A nanobody against a Planctomycetota tetratricopeptide repeat protein

The target was a tetratricopeptide repeat protein from Planctomycetota, possibly a single domain of a longer chain. The site lay mostly on helices, with loops contributing two acidic residues. The binder was a nanobody of 116 residues, and both chains are numbered sequentially, without an antibody numbering scheme. All structures and outcomes here came from computational prediction, and none was measured in a laboratory.

Target sequence: MPGASEARMTDTSKEHYLRGLALFGEQKHVEAIEEYRKALELEPDDADVLLALATAQMNAGLLDDAVTSGKRVVELDGDDPFGHTSLSMIYMRKGMIEEAEKEQATARMLSWKRELAQNPDAPPPSGAIDVVQ

Starting binder sequence: EVQLVESGGGLVQAGGSLGLSCSASGLIFALMRMGWYRQAPGKQREFVARIFANGMTDYADTVKGRFTISRDNAKNTVYLQMNSLKPEDTAVYYCSSSKGSRPPYWGQGTLVTVSS

Predicted starting complex, target first:
């Protein structure tokens, strides 16, 4: 393996992710997307990076790409309600109201399941889940 | 080596406000999902709020609109601002730090007591 100079020239997935987060905070969304993609080339199944990518794509107006990334988050971590919340926001931005409401209902159901595992007496969430049923 | 230290707990009257903080060390804070959980007497630990590395937030339904999570990456610190407190909010509050699907790191907890 070449020495420290090649290692410094080849960023790790974490270094790309950190750079992407800094760019995102500066609202340089296109640049953040590029760094997130480089992080995913090195670690393709990093749900944290995929979620950050989807958000940056949504903010950049790249809504088809954001849906693709958001679906991948749900695929990797489908029991976490936040992936569904994020996908719902992306669908809403695309004007896909029915899809957005379905994802929101799923997120509320998953949040309720999480609360039941922690507190068996937790009441069912109100609102969207009741409407969808 | 990873340490999460909560502070800011105490006794507060119902309707009052209280701010919690959690200082983190031994990890790359900017990469971490940071969160707050609580455990009331006789209950299991429950999710309260979390903040992702990119700043997005997620709240339990029972605290939405009353609690605000925030982070300061320069200080390696996550905060929980609790407003309109109710006796039902009485619990030990735990800071958490996680990445991906790995089990979270936990702090030792700080007690919040809300009297009626």
């Amino acid at each position: 393996m070449p020495g420290a100079s090649e290692a410094r020239m080849t960023d790790t997935s974490k270094e790309h992710y950190l750079r992407g987060l800094a760019l995102f905070g500066e609202q340089k969304h296109v640049e953040a997307i590029e760094e997130y993609r480089k992080a995913l080339e090195l670690e393709p199944d990093d749900a944290d990076v995929l979620l950050a990518l989807a958000t940056a794509q949504m903010n950049a107006g790249l809504l088809d790409d954001a849906v693709t990334s958001g679906k991948r988050v749900v695929e990797l971590d489908g029991d976490d309600p936040f992936g569904h919340t994020s996908l719902s926001m992306i669908y809403m931005r695309k004007g896909m109201i029915e899809e957005a409401e379905k994802e929101q209902a799923t997120a509320r159901m998953l949040s309720w399941k999480r609360e039941l595992a922690q507190n068996p007496d937790a009441p069912p969430p109100s609102g969207a889940i009741d409407v969808v049923q | 080596e990873v340490q999460l230290v909560e502070s800011g707990g105490g006794l507060v009257q119902a309707g009052g406000s209280l701010g919690l903080s959690c200082s983190a060390s031994g990890l790359i804070f900017a990469l971490m999902r940071m969160g707050w959980y609580r455990q009331a007497p006789g209950k299991q630990r429950e999710f309260v709020a979390r903040i992702f590395a990119n700043g997005m937030t997620d709240y339990a339904d029972t605290v939405k609109g009353r609690f605000t999570i925030s982070r300061d990456n320069a200080k390696n610190t996550v905060y929980l601002q609790m407003n309109s407190l109710k006796p039902e909010d009485t619990a030990v509050y735990y800071c958490s730090s996680s990445k991906g699907s790995r089990p979270p790191y936990w702090g030792q907890g700080t007690l919040v007591t809300v009297s009626s």

In the starting model, the binder's CDR1 residues Ile28 and Leu31 lay against a target helix bearing Lys14, Tyr17 and Leu18. CDR2 covered the target's Leu21, Phe24, Leu51, Thr55 and Phe82. The binder's Arg33, Arg50 and Lys99 formed salt bridges with the target's Asp46, Asp48 and Asp80, while framework residues Glu46 and Phe47 reached the target's Gln118 and Arg114. Each variant was made from the best design so far, called the baseline, and compared with it. All substitutions were in the binder.

Variant p.Arg33Met, assessed against the target, showed a large loss in predicted affinity. Arg33, in CDR1, had formed salt bridges with both Asp48 and Asp80 of the target, and with methionine there the complex could not be modelled with confidence. Methionine is long and flexible but uncharged, so the result suggested that this acidic patch needed a positive partner. The starting design remained the baseline.

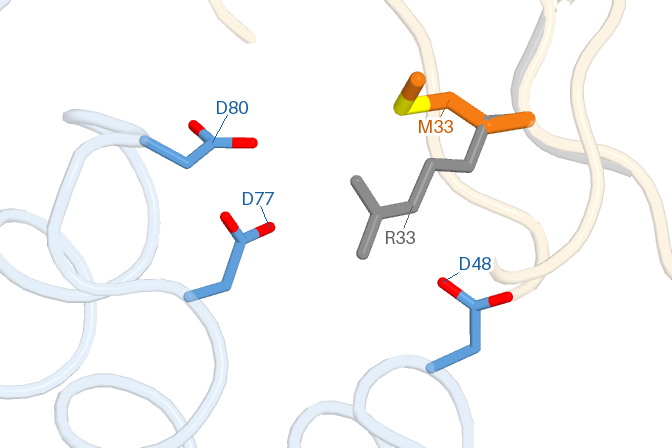
The p.Arg33Met substitution laid onto the earlier pose near target Asp48, Asp77 and Asp80, with the old side chain in gray, the new one in orange and target residues in blue. Throughout, dashed lines are the polar contacts of just the one model drawn; the discussion ignores those that don't recur across predictions.

Introducing p.Arg50Phe and p.Asp58Gly into CDR2 sharply decreased the binder's predicted affinity. Arg50 had paired with the target's Asp80, despite lying near the like-charged Arg114, and Asp58 had rested against the target's Phe82. The variant had no reliable pose and was dropped. Losing either the salt bridge or the packing could have been responsible, and the two were not tested apart.

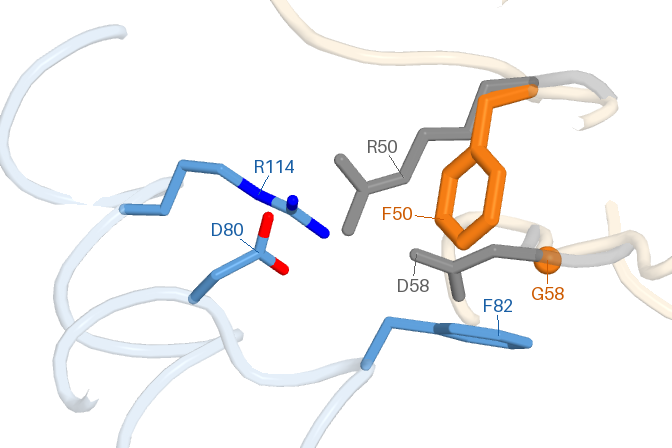
The p.Arg50Phe and p.Asp58Gly substitutions laid onto the earlier pose, with target Asp80, Phe82 and Arg114.

With p.Leu31Ile and p.Met32Tyr in place, the binder was predicted to outbind the baseline. Within CDR1, Ile31 packed against the same target residues as leucine had, Lys14, Tyr17 and Leu18, and neither methionine nor tyrosine at position 32 made a steady contact with the target. The contacts therefore did not explain the gain. A better fit of the branched isoleucine or a steadier loop were both possible. The two substitutions were carried forward together.

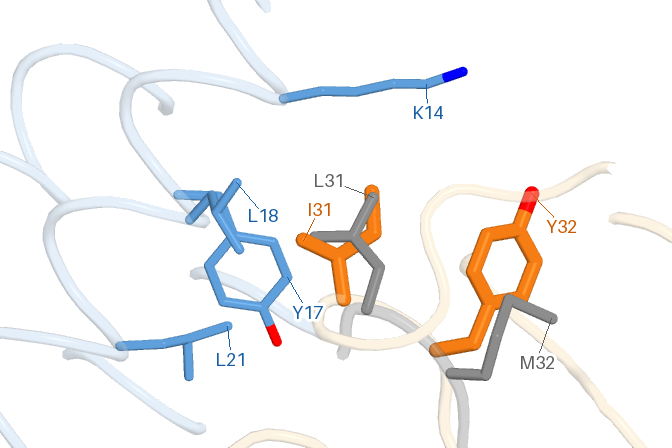
The p.Leu31Ile and p.Met32Tyr substitutions, with target Lys14, Tyr17, Leu18 and Leu21.

Variant p.Ala30Ile brought a large loss in computed affinity. Ala30, in CDR1, had only grazed the target's Leu18 and Leu21, and isoleucine left the binder without a dependable placement. Although a larger hydrophobic group might seem suited to two leucines, there was probably too little room for it, or the loop could not accommodate its branching. Alanine was retained.

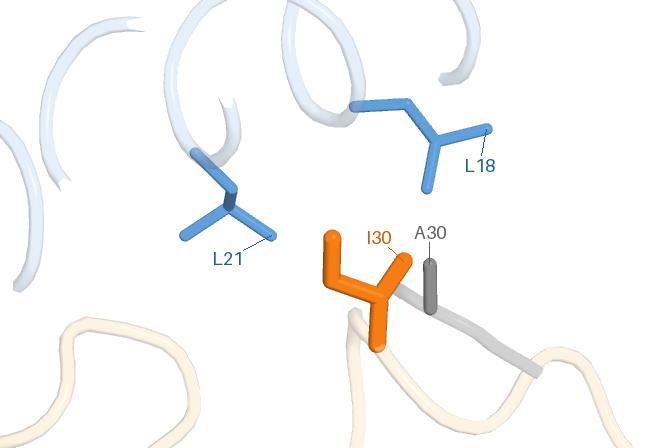
The p.Ala30Ile substitution, with target Leu18 and Leu21.

Introducing p.Ile31Asp and p.Arg50Lys greatly lowered the predicted affinity, and no trustworthy pose emerged. Aspartate put a charge where Ile31 had packed on the target's Tyr17, Leu18 and Lys14, which was plausibly costly even with that lysine nearby. Lys50 preserved the charge that had paired with the target's Asp80, but had less reach and fewer hydrogen-bond donors than arginine. Either change could have contributed, and neither was kept.

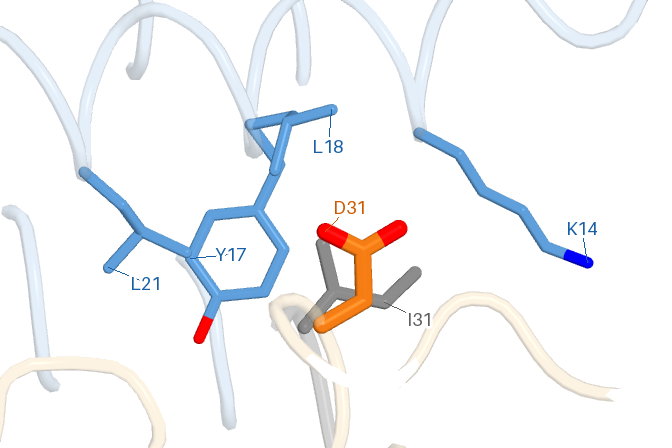
The p.Ile31Asp substitution laid onto the earlier pose, with target Lys14, Tyr17, Leu18 and Leu21.

With p.Ile31Arg and p.Gly100Asp in place, the binder was expected to fall far short of the baseline. Its position on the target again became uncertain. Arginine replaced a compact hydrophobic contact with a long positive side chain near the target's Lys14. In CDR3, Gly100 had made a backbone hydrogen bond to the target's Asp48, so aspartate there would have brought two negative charges together. With two plausible causes, the loss could not be assigned, and the baseline stood.

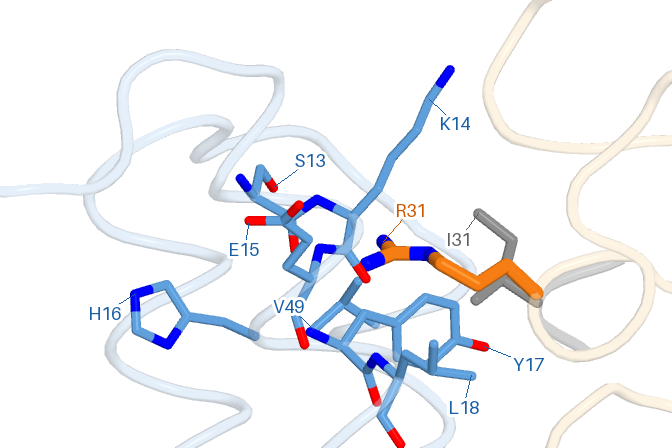
The p.Ile31Arg substitution laid onto the earlier pose, with target residues including Lys14, Tyr17, Leu18 and Val49.

Variant p.Ala53Val showed a steep loss in predicted affinity. The methyl group of Ala53, in CDR2, had sat against the target's Leu21, whereas the valine variant yielded no confident model of the complex. Valine adds only two methyl groups, which suggested that this position had little space to spare. The substitution was discarded.

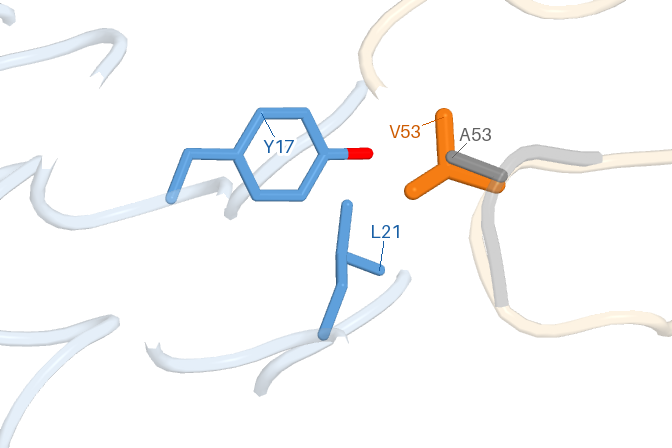
The p.Ala53Val substitution laid onto the earlier pose, with target Tyr17 and Leu21.

Introducing p.Lys99Tyr into CDR3 increased the binder's predicted affinity. Lys99 had packed on the target's Tyr17 and formed salt bridges with Asp46 and Asp48. Tyrosine gave up those bridges but packed against all three residues and the target's Lys14, and it hydrogen-bonded to Asp46. The pose also shifted, bringing the binder's Arg33 against target Asp48 and letting the binder's Asn54 hydrogen-bond to target Thr55. A broad ring with a polar tip apparently suited this mixed surface better than a charge did. This variant became the baseline.

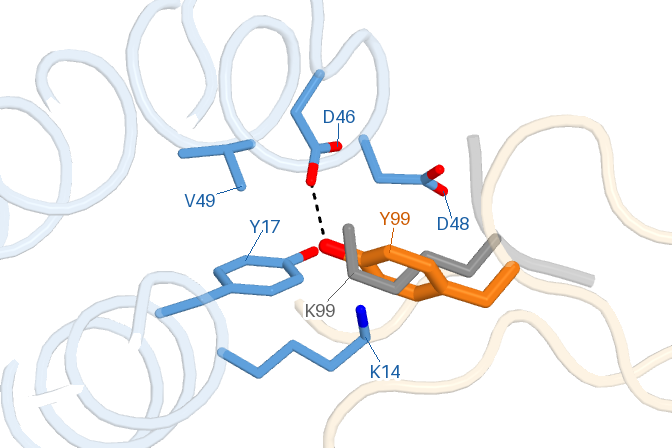
The p.Lys99Tyr substitution, with target Lys14, Tyr17, Asp46, Asp48 and Val49.

With p.Arg33Val and p.Phe52Val in place, the binder was predicted to underperform the baseline by a wide margin. Arg33 had packed on the target's Asp48 and formed a salt bridge with it, whereas valine scarcely reached it. In CDR2, Val52 still touched the target's Leu51 and Phe82, though it offered less surface than phenylalanine. The pose moved, and the binder's Arg50 came to rest on Phe82. The loss was consistent with a need for positive charge at position 33, but the smaller residue at 52 may have shared the blame. Both were set aside.

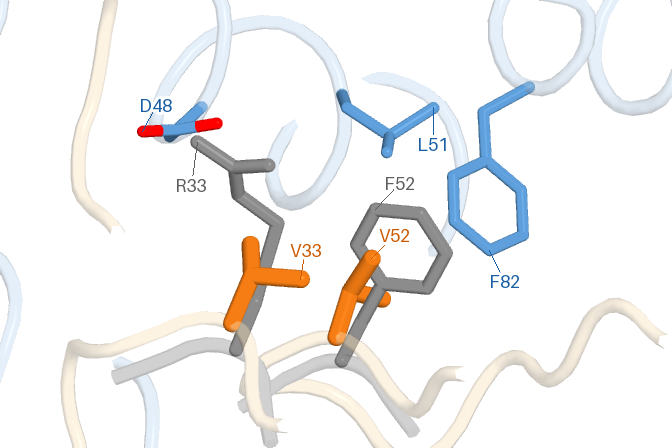
The p.Phe52Val and p.Arg33Val substitutions, with target Asp48, Leu51 and Phe82.

Variant p.Arg33Lys with p.Arg102Asp gave a gain in modelled affinity. Lys33 kept both the packing and the salt bridge with the target's Asp48. In CDR3, Arg102 had been close to the target's Lys14, and aspartate removed that pairing of like charges without making a steady contact of its own. The hydrogen bond from binder Asn54 to target Thr55 disappeared. Relief of repulsion was a reasonable explanation, although neither substitution was tested alone. Both entered the baseline.

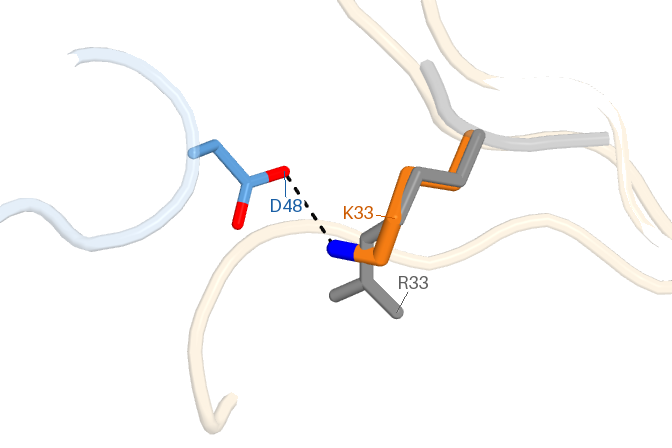
The p.Arg33Lys substitution, with target Asp48.

Introducing p.Ile28Leu and p.Phe52Leu markedly decreased the predicted affinity. In CDR1, Leu28 lost the contact that isoleucine had made with the target's Leu18. In CDR2, Leu52 kept the target's Phe82 but no longer reached Leu51. Both replacements were hydrophobic, yet each gave up a contact, which suggested that shape and reach mattered as well as polarity. The baseline was unchanged.

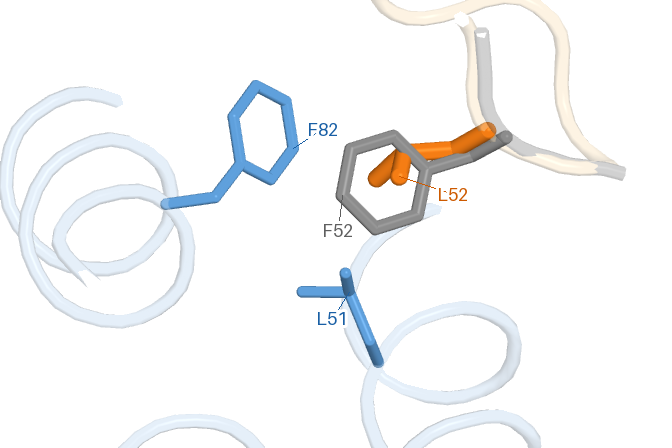
The p.Phe52Leu substitution, with target Leu51 and Phe82.

With p.Ala53Val in place, this time on the updated baseline, the binder was predicted to bind much more weakly. Valine touched the target's Leu21 as alanine had, but the binder's Asn54 lost its packing on target Phe24 and its Asp58 lost target Phe82. A new contact between framework Asp61 and target Glu115 did not make up for this. The extra bulk seemed to displace the rest of CDR2, and alanine was again retained.

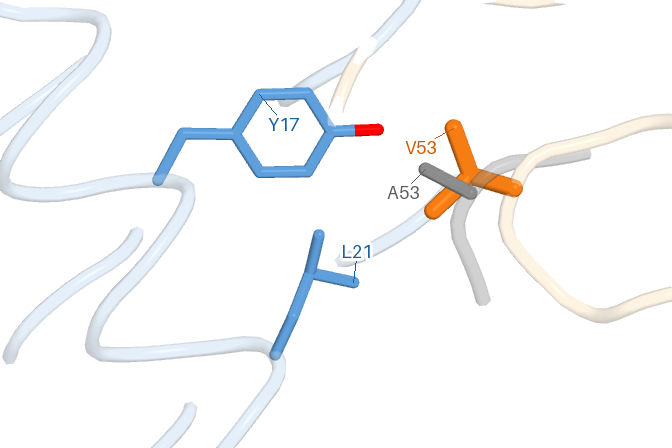
The p.Ala53Val substitution, with target Tyr17 and Leu21.

Variant p.Tyr99Phe with p.Gly100Ile produced a large loss in predicted affinity. Phe99 still packed on the target's Lys14 and Tyr17, but lost its contacts with Asp46 and Asp48, including the hydrogen bond that required the hydroxyl. Ile100 only brushed Asp48, without the backbone hydrogen bond that glycine had made. Farther away, the binder's Phe47 lost its backbone hydrogen bond to target Gln118. Together the substitutions had stripped CDR3 of its polar links to the two aspartates, a likely cause of the loss, and they were not kept.

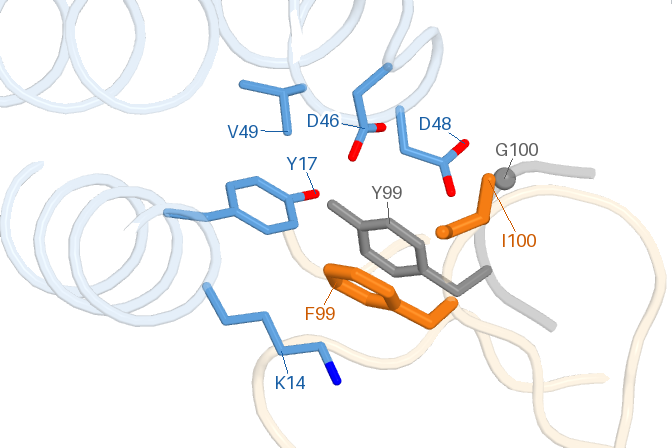
The p.Tyr99Phe and p.Gly100Ile substitutions, with target Lys14, Tyr17, Asp46, Asp48 and Val49.

Introducing p.Tyr99Arg decreased the binder's computed affinity. Arginine formed salt bridges with the target's Asp46 and Asp48 and packed on Tyr17, much as lysine had, but lacked tyrosine's wider packing and its contact with Lys14. A salt bridge between the binder's Asp58 and the target's Arg114 was also lost. The result supported the inference that charge pairing here was worth less than the fit of tyrosine, which stayed in the baseline.

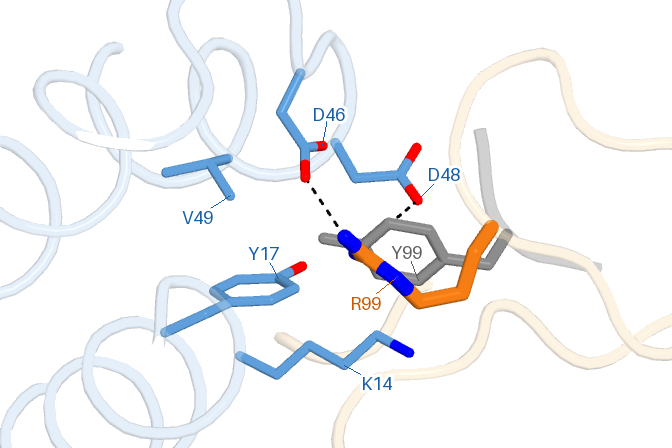
The p.Tyr99Arg substitution, with target Lys14, Tyr17, Asp46, Asp48 and Val49.

With p.Arg50Leu and p.Tyr99Phe in place, the binder was predicted to trail the baseline badly. Leu50 made no steady target contact, so the salt bridge to the target's Asp80 went along with the unfavorable proximity to Arg114. Phe99 again held only the target's Lys14 and Tyr17. Each substitution removed a bond to a target aspartate, and their shares of the loss were unknown. Neither was adopted.

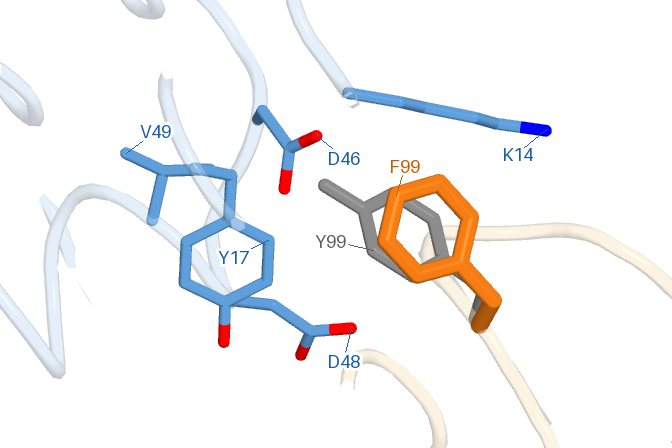
The p.Tyr99Phe substitution, with target Lys14, Tyr17, Asp46, Asp48 and Val49.

The best design overall carried p.Leu31Ile, p.Met32Tyr, p.Arg33Lys, p.Lys99Tyr and p.Arg102Asp. It was predicted to bind far better than the starting nanobody, and its interface was modelled with confidence.

Final binder sequence: EVQLVESGGGLVQAGGSLGLSCSASGLIFAIYKMGWYRQAPGKQREFVARIFANGMTDYADTVKGRFTISRDNAKNTVYLQMNSLKPEDTAVYYCSSSYGSDPPYWGQGTLVTVSS

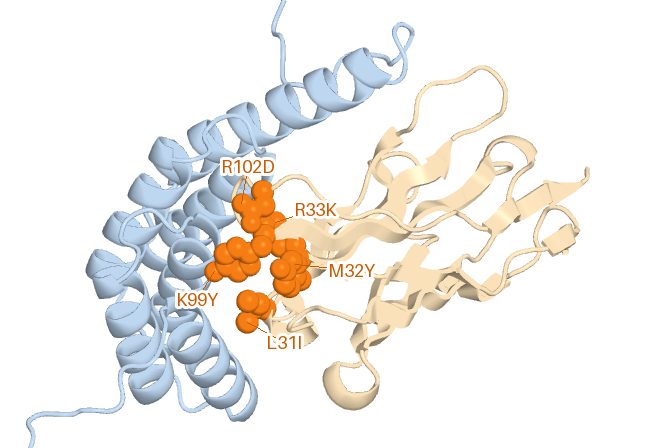
The whole final complex, with the target in pale blue, the binder in pale orange and the side chains that differ from the start as orange spheres.

Against this target, the predictions favored closely fitted hydrophobic packing alongside polar partners for its three interface aspartates. The target's Lys14, Tyr17, Leu18 and Leu21 were best covered by the binder's Ile28 and Ile31, with small alanines at 30 and 53. The binder's Phe52 spanned the target's Leu51 and Phe82, supported by Asn54, Met56 and Asp58 along CDR2. On the acidic side, the models preferred a positive residue at binder position 33 for Asp48, arginine at 50 for Asp80, and glycine at 100 for its backbone bond to Asp48. At 99 they preferred tyrosine, whose ring packed while its hydroxyl reached Asp46.

The clearest things to avoid, each predicted to weaken binding as a single substitution, were added branched bulk at 30 or 53, loss of the charge at 33, and a positive residue in place of Tyr99. Evidence from paired substitutions was less certain, but it argued against a charge at 31, a smaller side chain at 52, replacing Arg50 or Gly100, removing the hydroxyl at 99, and leaving a positive charge at 102 near the target's Lys14.